Designing a minibinder against the chaperone NapD

The target is the chaperone NapD from Burkholderiales.

Target sequence: MSGEPQRRGDEIHIAGSLVHARLAEVAQVCAAIATLPNADVVQASVDGRLVVVLEAGSARDIVAVLDEIRNLPGVLNVALVYQHAEPTAAMLEEMTP

Starting binder sequence: PSAEEAFREAAERLFYEGDEDGDELEVLVAVFRRLVERLPKKRHRYLAEFLARAEEILRRRAQ

Backbone model:
């Protein structure tokens, strides 16, 4: 069931997570997340709270990136807040009566 | 569901549940802002307006 092959370009999964990092390691955590191909830190606060947007072609890839973030030094917690998928065709103009 | 419908439902759920720190609304806005960037604006014009209103709510709650 869950082993269906990923179809590149069929869907865009966008997820948002709240990452808490140790205060002394916020810069290191941000830099490490920036090296991940599917993650982007869009907001960081002085109390170590990071808003991270994840983009991938499958929910499986979203989970994998979350796991990578959880294993980073200085990460105390990762919470998936919201996940949304859009068909890639939504990037194309559609005529809908 | 459309992106606008999905955003509205998610925002209402957060608002209804009393969103503890406003952190979840911030995350939701970030997700949908990225979605607006990925999708043609002419298809999701109202989504951009909803985001602007949500961002204003966040600014007021932060005060």
């Amino acid at each position: 069931m869950s082993g269906e092959p990923q179809r590149r370009g069929d869907e865009i999964h966008i997820a948002g997570s709240l990452v808490h990092a140790r205060l002394a390691e916020v810069a290191q955590v941000c830099a490490a997340i920036a090296t991940l191909p599917n993650a982007d830190v869009v907001q960081a606060s002085v109390d170590g709270r990071l808003v991270v947007v994840l983009e991938a072609g499958s929910a499986r890839d979203i989970v994998a990136v979350l796991d990578e973030i959880r294993n980073l030094p200085g990460v105390l917690n990762v919470a998936l807040v919201y996940q949304h998928a859009e068909p890639t065709a939504a990037m194309l103009e559609e005529m809908t009566p | 569901p459309s992106a606008e419908e999905a955003f509205r439902e998610a925002a209402e759920r957060l608002f209804y549940e009393g969103d503890e720190d406003g952190d979840e609304l911030e995350v939701l806005v970030a997700v949908f802002r990225r979605l607006v960037e990925r999708l043609p604006k002419k298809r999701h014009r109202y989504l951009a307006e909803f985001l602007a209103r949500a961002e204003e709510i966040l600014r007021r709650r932060a005060q």

All structures and outcomes here are computed, with each design judged by a prediction of its interface and none by experiment.

Design 1. What happens when Phe50Gln is made in the binder's third helix? Result: The design ranks higher and becomes the parent sequence. Neither side chain has a steady contact with the target, so any benefit is probably indirect. Elsewhere, binder Glu26, Phe32 and Arg38 pick up contacts with target Gln43, His84 and Ile12, respectively, while binder Val31 loses target Tyr82.

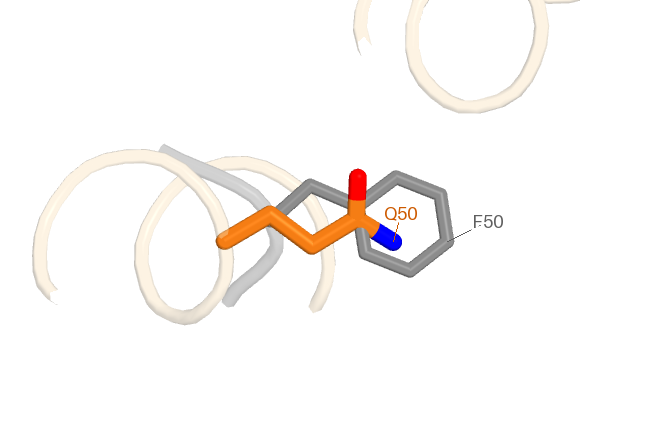
Phe50Gln is shown with no target residue near enough to draw; in the close-ups, old side chains are gray, new ones orange and target residues blue. In every panel, a dashed line is a polar contact in that particular model; the text follows the consensus of the predictions, so the two can differ.

Design 2. How does the binder fare with Ala6Gly, Asp21Glu, Leu28Lys and Leu39Phe together? Result: The combination is disfavored by the calculation and is dropped. At binder loop position 21, the longer glutamate loses the salt bridge to target Arg49. In the second helix, Lys28 lies against target Val81, whereas leucine lay against Tyr82. Binder Phe39 keeps target Glu86 and adds Ala90 and Met91, and Gly6 only grazes target His84. The lost contacts may outweigh the new ones, but no substitution is tested alone.

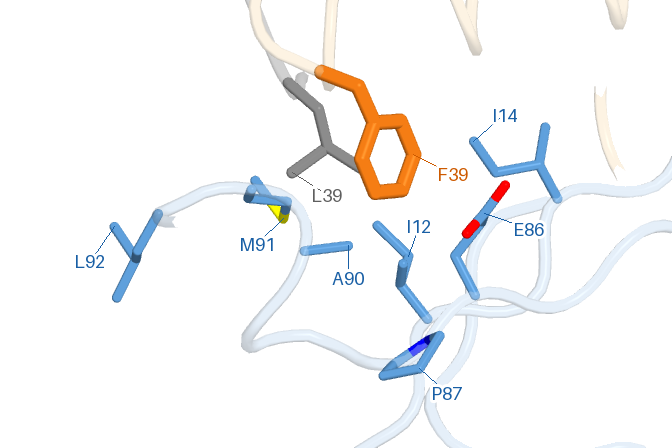
Leu39Phe is shown with target residues including Glu86, Ala90 and Met91.

Design 3. What is the effect of Glu20Gly, in the loop before the binder's second helix? Result: The design ranks lower, so Glu20 stays. Neither residue holds a steady contact with the target. Glycine may loosen the loop that positions the second helix, where Glu26 and Phe32 lose their contacts with target Gln43 and His84, although other contacts form elsewhere.

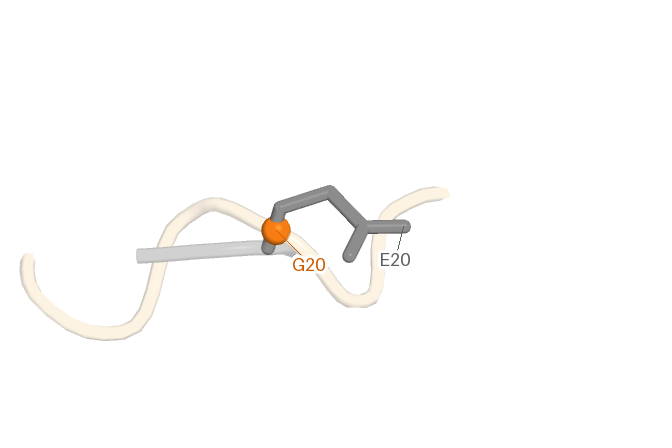
Glu20Gly is shown, with no target residue close enough to appear.

Design 4. How do Ala3Pro, Ala10Glu, Glu26Ala and Ala48Arg perform as a set? Result: The set is superior by the score, and all four substitutions enter the parent sequence. Near the start of the first helix, binder Pro3 rests against target Glu86, which alanine only brushed. Binder Glu10 keeps the contact with target Tyr82, and Arg48 in the third helix makes no steady contact. Binder Ala26 gives up a hydrogen bond to target Gln43 and most of its contact with Val51, so these are dispensable in this combination. The gain cannot be assigned to any one substitution.

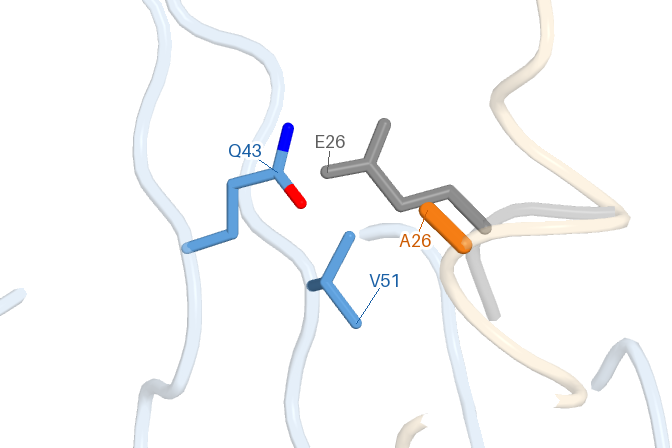
Glu26Ala is shown with target Gln43 and Val51.

Design 5. What follows from combining Glu10Leu, Asp23Tyr, Ala30Glu and Pro40Val? Result: The design ranks far lower and is discarded. No reliable bound arrangement is predicted, so only the old contacts can guide an explanation. Binder Asp23 forms a salt bridge with target Arg49 that tyrosine cannot make. Binder Ala30 sits near target Val42, Val51 and Val53, a nonpolar patch likely to suit glutamate poorly. Binder Glu10 and Pro40, which touch target Tyr82 and Met91, are replaced too, leaving several possible causes.

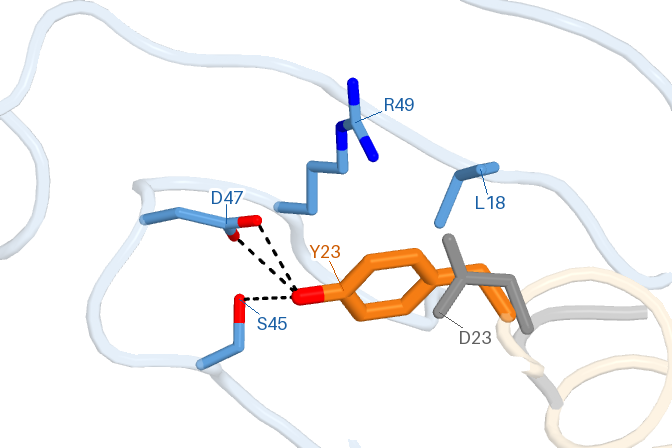
Asp23Tyr is shown with target Leu18, Ser45, Asp47 and Arg49.

Design 6. Does Glu24Ala, early in the binder's second helix, alter the ranking? Result: The design ranks about level with the parent sequence, which is retained. Glutamate lies against target Val81, and alanine hardly reaches it. This contact appears to contribute little, perhaps because valine offers the charged group no partner.

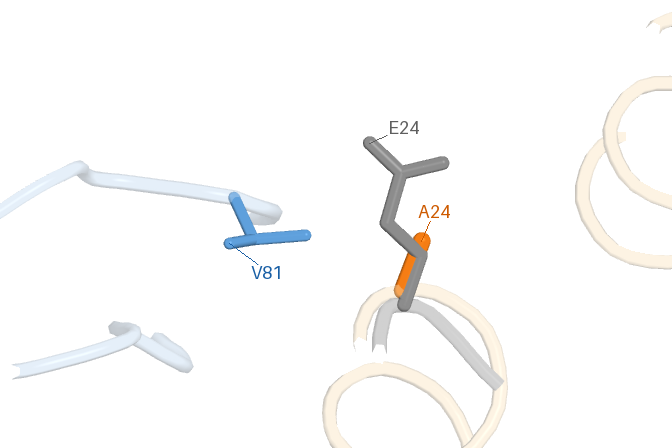
Glu24Ala is shown beside target Val81.

Design 7. Where does a design with Glu10Asn, Glu24Thr, Arg34Phe and Leu35Pro stand? Result: It is far inferior by the score and is set aside. The prediction yields no dependable complex. In the parent sequence, Arg34 lies over target Ile14 and Val53 and forms salt bridges with Asp40 and Glu55, which phenylalanine cannot replace. Binder Leu35 also covers target Ile14, and proline there is likely to distort the second helix. Either could be responsible, as could the changes facing target Tyr82 and Val81 at binder positions 10 and 24.

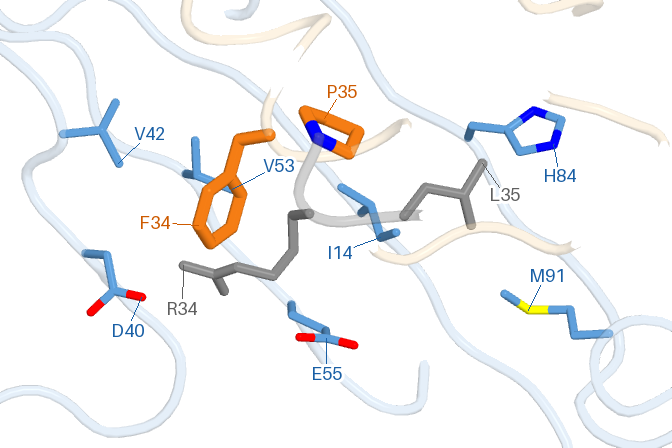
Arg34Phe and Leu35Pro are shown with target residues including Ile14, Asp40, Val53 and Glu55.

Design 8. What does Ala11Leu do in the binder's first helix? Result: The calculation favors it, and Leu11 joins the parent sequence. Neither alanine nor leucine has a steady contact with the target. Binder Pro40 gains target Leu92, while binder Phe32 and Leu35 lose target His84 and Glu86. The larger nonpolar side chain may fill space between the binder's helices, but the interface contacts do not explain the gain.

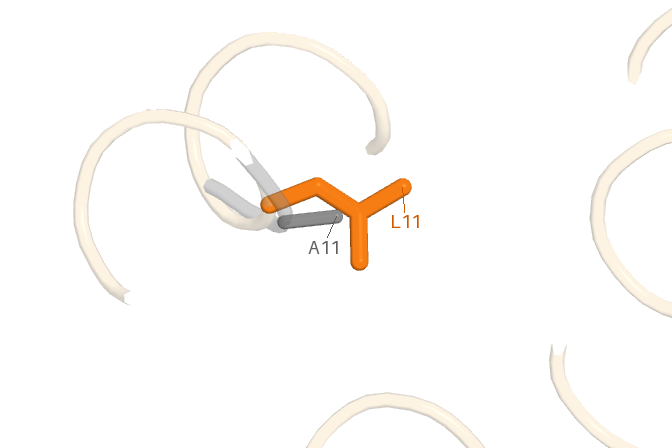
Ala11Leu is shown, with no target residue within drawing range.

Design 9. How does the combination of Ala6Ile, Arg34Lys, Arg38Glu and Pro40Val compare? Result: It ranks far lower and is not kept. No trustworthy placement on the target emerges. Binder Arg38 pairs with target Glu55 in the parent sequence, so glutamate would replace attraction with repulsion. Lys34 keeps a positive charge but may not reproduce arginine's fit against target Ile14, Val53 and Asp40. The design also replaces Pro40, which rests on target Met91, Leu92 and Glu93, and adds bulk at binder position 6, near target Tyr82 and His84.

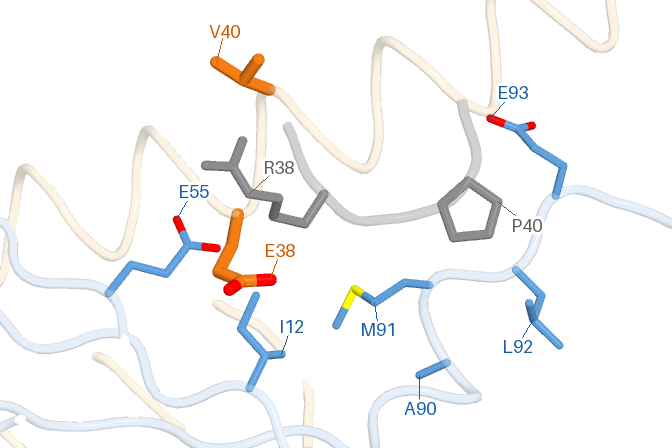
Pro40Val and Arg38Glu are overlaid on the parent sequence's bound structure, with target residues including Ile12, Glu55, Met91 and Leu92.

Design 10. What is the outcome of Arg38Glu alone, at the end of the binder's second helix? Result: The substitution is strongly disfavored by the calculation, and Arg38 remains. Arginine lies against target Ile12 and forms a salt bridge with Glu55. Glutamate loses both and puts a negative charge near that same acidic residue, which probably explains the penalty. Binder Leu39 and Pro40 also lose target Ala90 and Leu92. This reversal alone could account for much of the drop in design 9.

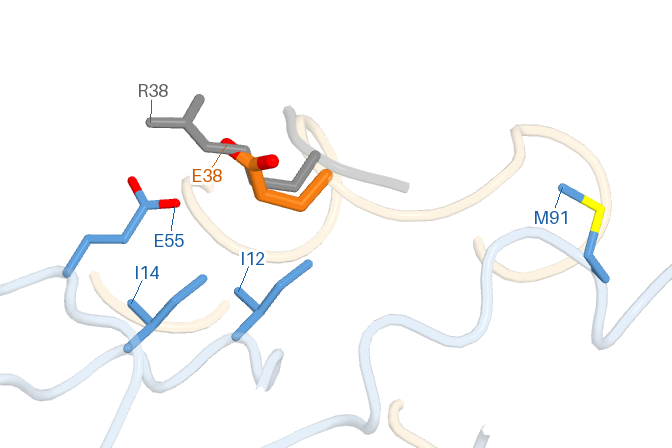
Arg38Glu is shown with target Ile12, Ile14, Glu55 and Met91.

Design 11. What comes of Ala6Ser, Val27Ile, Val31Ile and Phe32Ile? Result: The design is inferior by a wide margin in the score and is dropped. Its position on the target cannot be predicted with confidence. In the parent sequence, Val27 fits against target Gly16, Leu18, Val51 and Val81, and Val31 against Ile14, Ala15 and Tyr82. Glycine and alanine let a helix approach the target's strands closely, so even an extra methyl group might crowd the fit. However, binder Phe32 also loses the ring that meets target Tyr82, and neither this change nor Ser6 is tested separately.

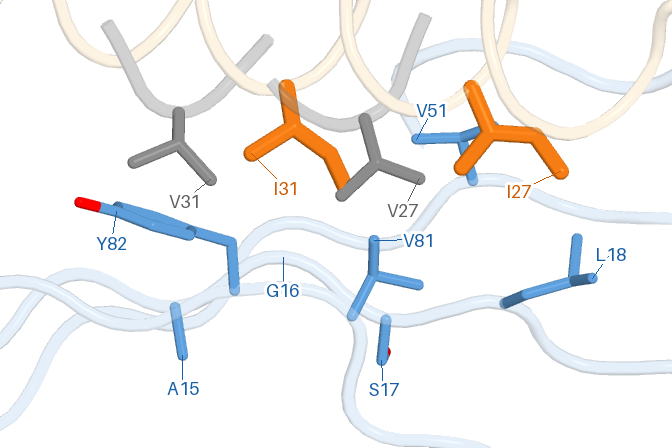
Val27Ile and Val31Ile are shown with target residues including Ala15, Gly16, Leu18, Val51, Val81 and Tyr82.

Design 12. How does Leu14Lys, in the binder's first helix, affect the design? Result: It ranks lower, and Leu14 is retained. Leucine has no steady target contact, and lysine only grazes target Val81. Binder Val27 gains target Ser17, but binder Leu39 and Pro40 lose target Ala90 and Leu92. A charge here may disturb the binder's own nonpolar packing, though the contacts do not establish that.

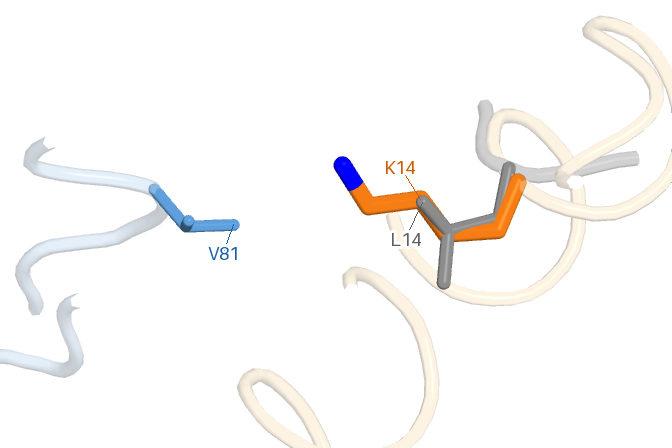
Leu14Lys is shown with target Val81.

Design 13. What happens with Asp21Glu, Asp23Pro, Ala30Asp and Leu35Ala together? Result: The calculation heavily disfavors the set, and the parent sequence stands. No credible complex is obtained. Binder Pro23 cannot keep aspartate's salt bridge to target Arg49, which binder Asp21 only brushes in this parent. Asp30 would bring charge toward target Val42, Val51 and Val53, and Ala35 would cover less of target Ile14 than leucine does. These possible costs cannot be separated.

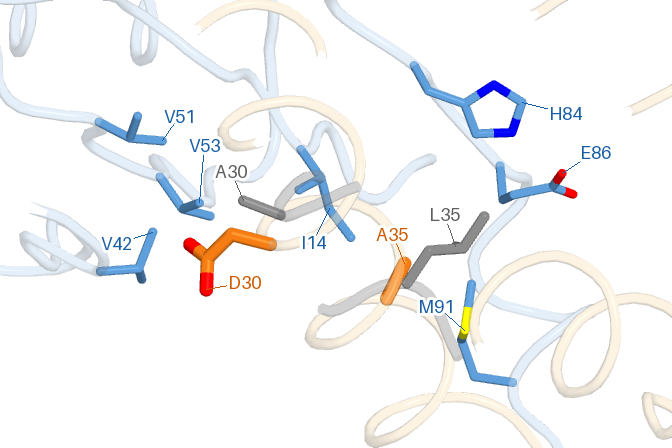
Leu35Ala and Ala30Asp are overlaid on the parent sequence's bound structure, with target residues including Ile14, Val42, Val51 and Val53.

Design 14. How do Glu10Met, Glu24Asp, Phe32His and Lys41Arg fare? Result: Together they rank far lower and are discarded. Binder Met10 loses target Tyr82 and only skims Val81, and the shorter Asp24 also loosens its contact with target Val81. Binder His32 still meets target Tyr82, but with a smaller, more polar ring. In the binder loop, Arg41 loses lysine's faint contact with target Glu93. Poorer packing around Tyr82 is a plausible cause, though it is not isolated.

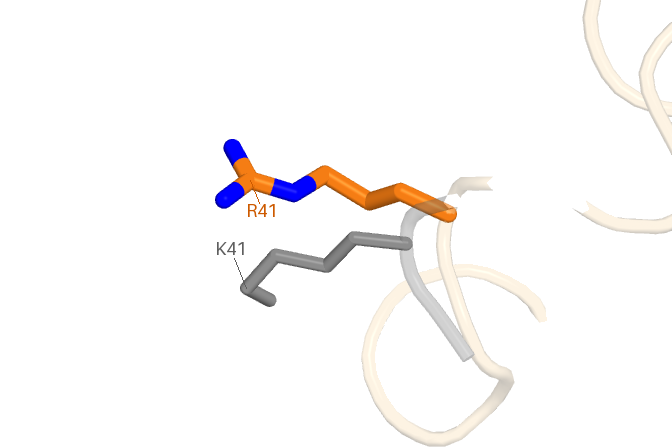
Lys41Arg is shown, with no target residue near enough to include.

Design 15. What does Glu24Ala do now that the parent sequence carries Leu11? Result: The score is essentially unchanged, and Glu24 stays. As in design 6, shortening the side chain leaves only a glancing contact with target Val81. The agreement in both backgrounds suggests that this contact is dispensable.

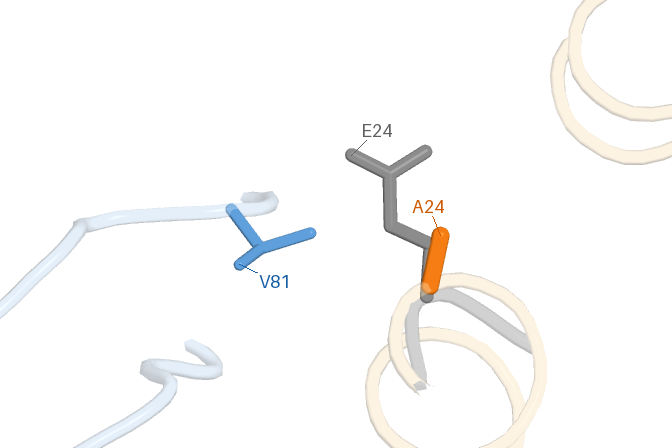
Glu24Ala is shown next to target Val81.

Design 16. What is the effect of Glu9Ala in the binder's first helix? Result: The calculation has no clear preference, and the substitution is not carried forward. Neither side chain makes a steady target contact, consistent with a tolerant position outside the interface. Binder Leu35 regains target Glu86 without an evident benefit.

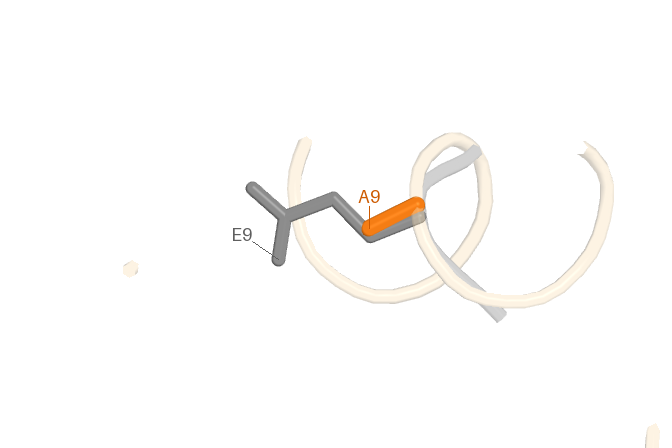
Glu9Ala is shown, with no target residue close enough to draw.

Design 17. How does Phe32Leu, in the binder's second helix, compare with the parent sequence? Result: It is far inferior by the score, so Phe32 is kept. Phenylalanine rests against target Tyr82, whereas leucine makes no steady target contact. Binder Glu10 loses Tyr82 as well, and binder Phe7 picks it up. Being nonpolar is apparently not enough here, and the reach and flat face of the phenyl ring probably matter. The low ranks of the designs containing Ile32 and His32 fit this reading, although both carry other substitutions.

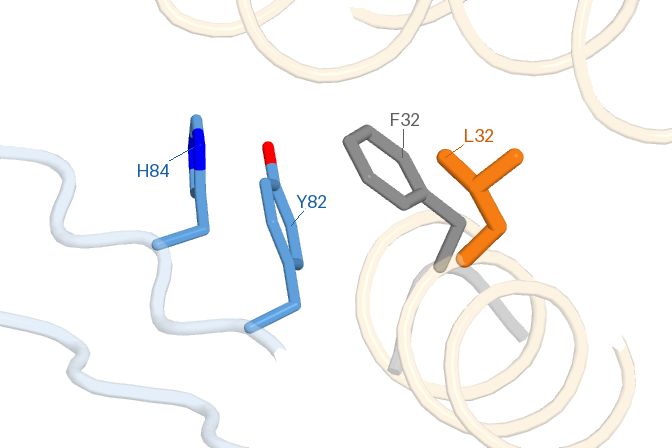
Phe32Leu is shown with target Tyr82 and His84.

The best design overall is design 8, which carries Ala3Pro, Ala10Glu, Ala11Leu, Glu26Ala, Ala48Arg and Phe50Gln. It ranks far higher than the starting binder, and its interface is predicted with confidence.

Final binder sequence: PSPEEAFREELERLFYEGDEDGDELAVLVAVFRRLVERLPKKRHRYLREQLARAEEILRRRAQ

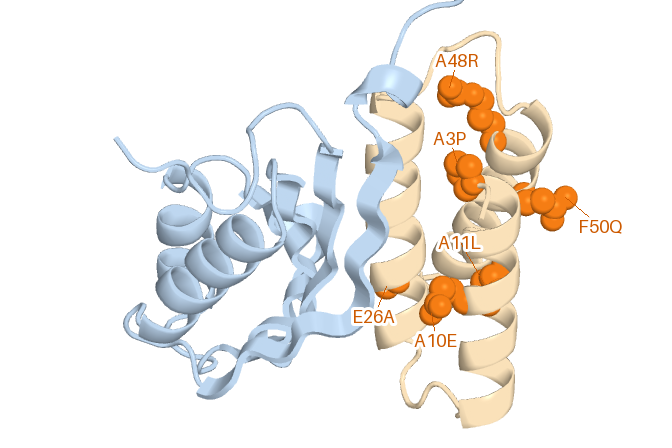
The final complex is shown with the target in pale blue, the binder in pale orange and side chains that differ from the start as orange spheres.

Against NapD, the predictions favor a binder whose second helix lays nonpolar side chains across the target's strands. Binder Val27 and Val31 fit the surface around target Ala15 and Gly16, Leu35 covers target Ile14, and Leu28 and Phe32 meet target Tyr82. Charged residues flank this patch, with binder Asp23 pairing with target Arg49, Arg34 with target Asp40, and Arg38 with target Glu55. At the edges, binder Pro3 and Glu10 touch target Glu86 and Tyr82, while Leu39 and Pro40 lie along target Ala90 to Glu93.

The clearest predicted preferences are for phenylalanine at binder position 32 and arginine at 38, where leucine and glutamate, respectively, each cause a large drop. Away from direct contact, the predictions favor Leu11 and Gln50, disfavor Gly20 and Lys14, and tolerate alanine at position 9; alanine is also tolerated at the interface at 24. On the weaker evidence of combined substitutions, they argue against extra bulk at 27 and 31, acidic residues at 30, proline at 35, and losing the charge at 23 or 34.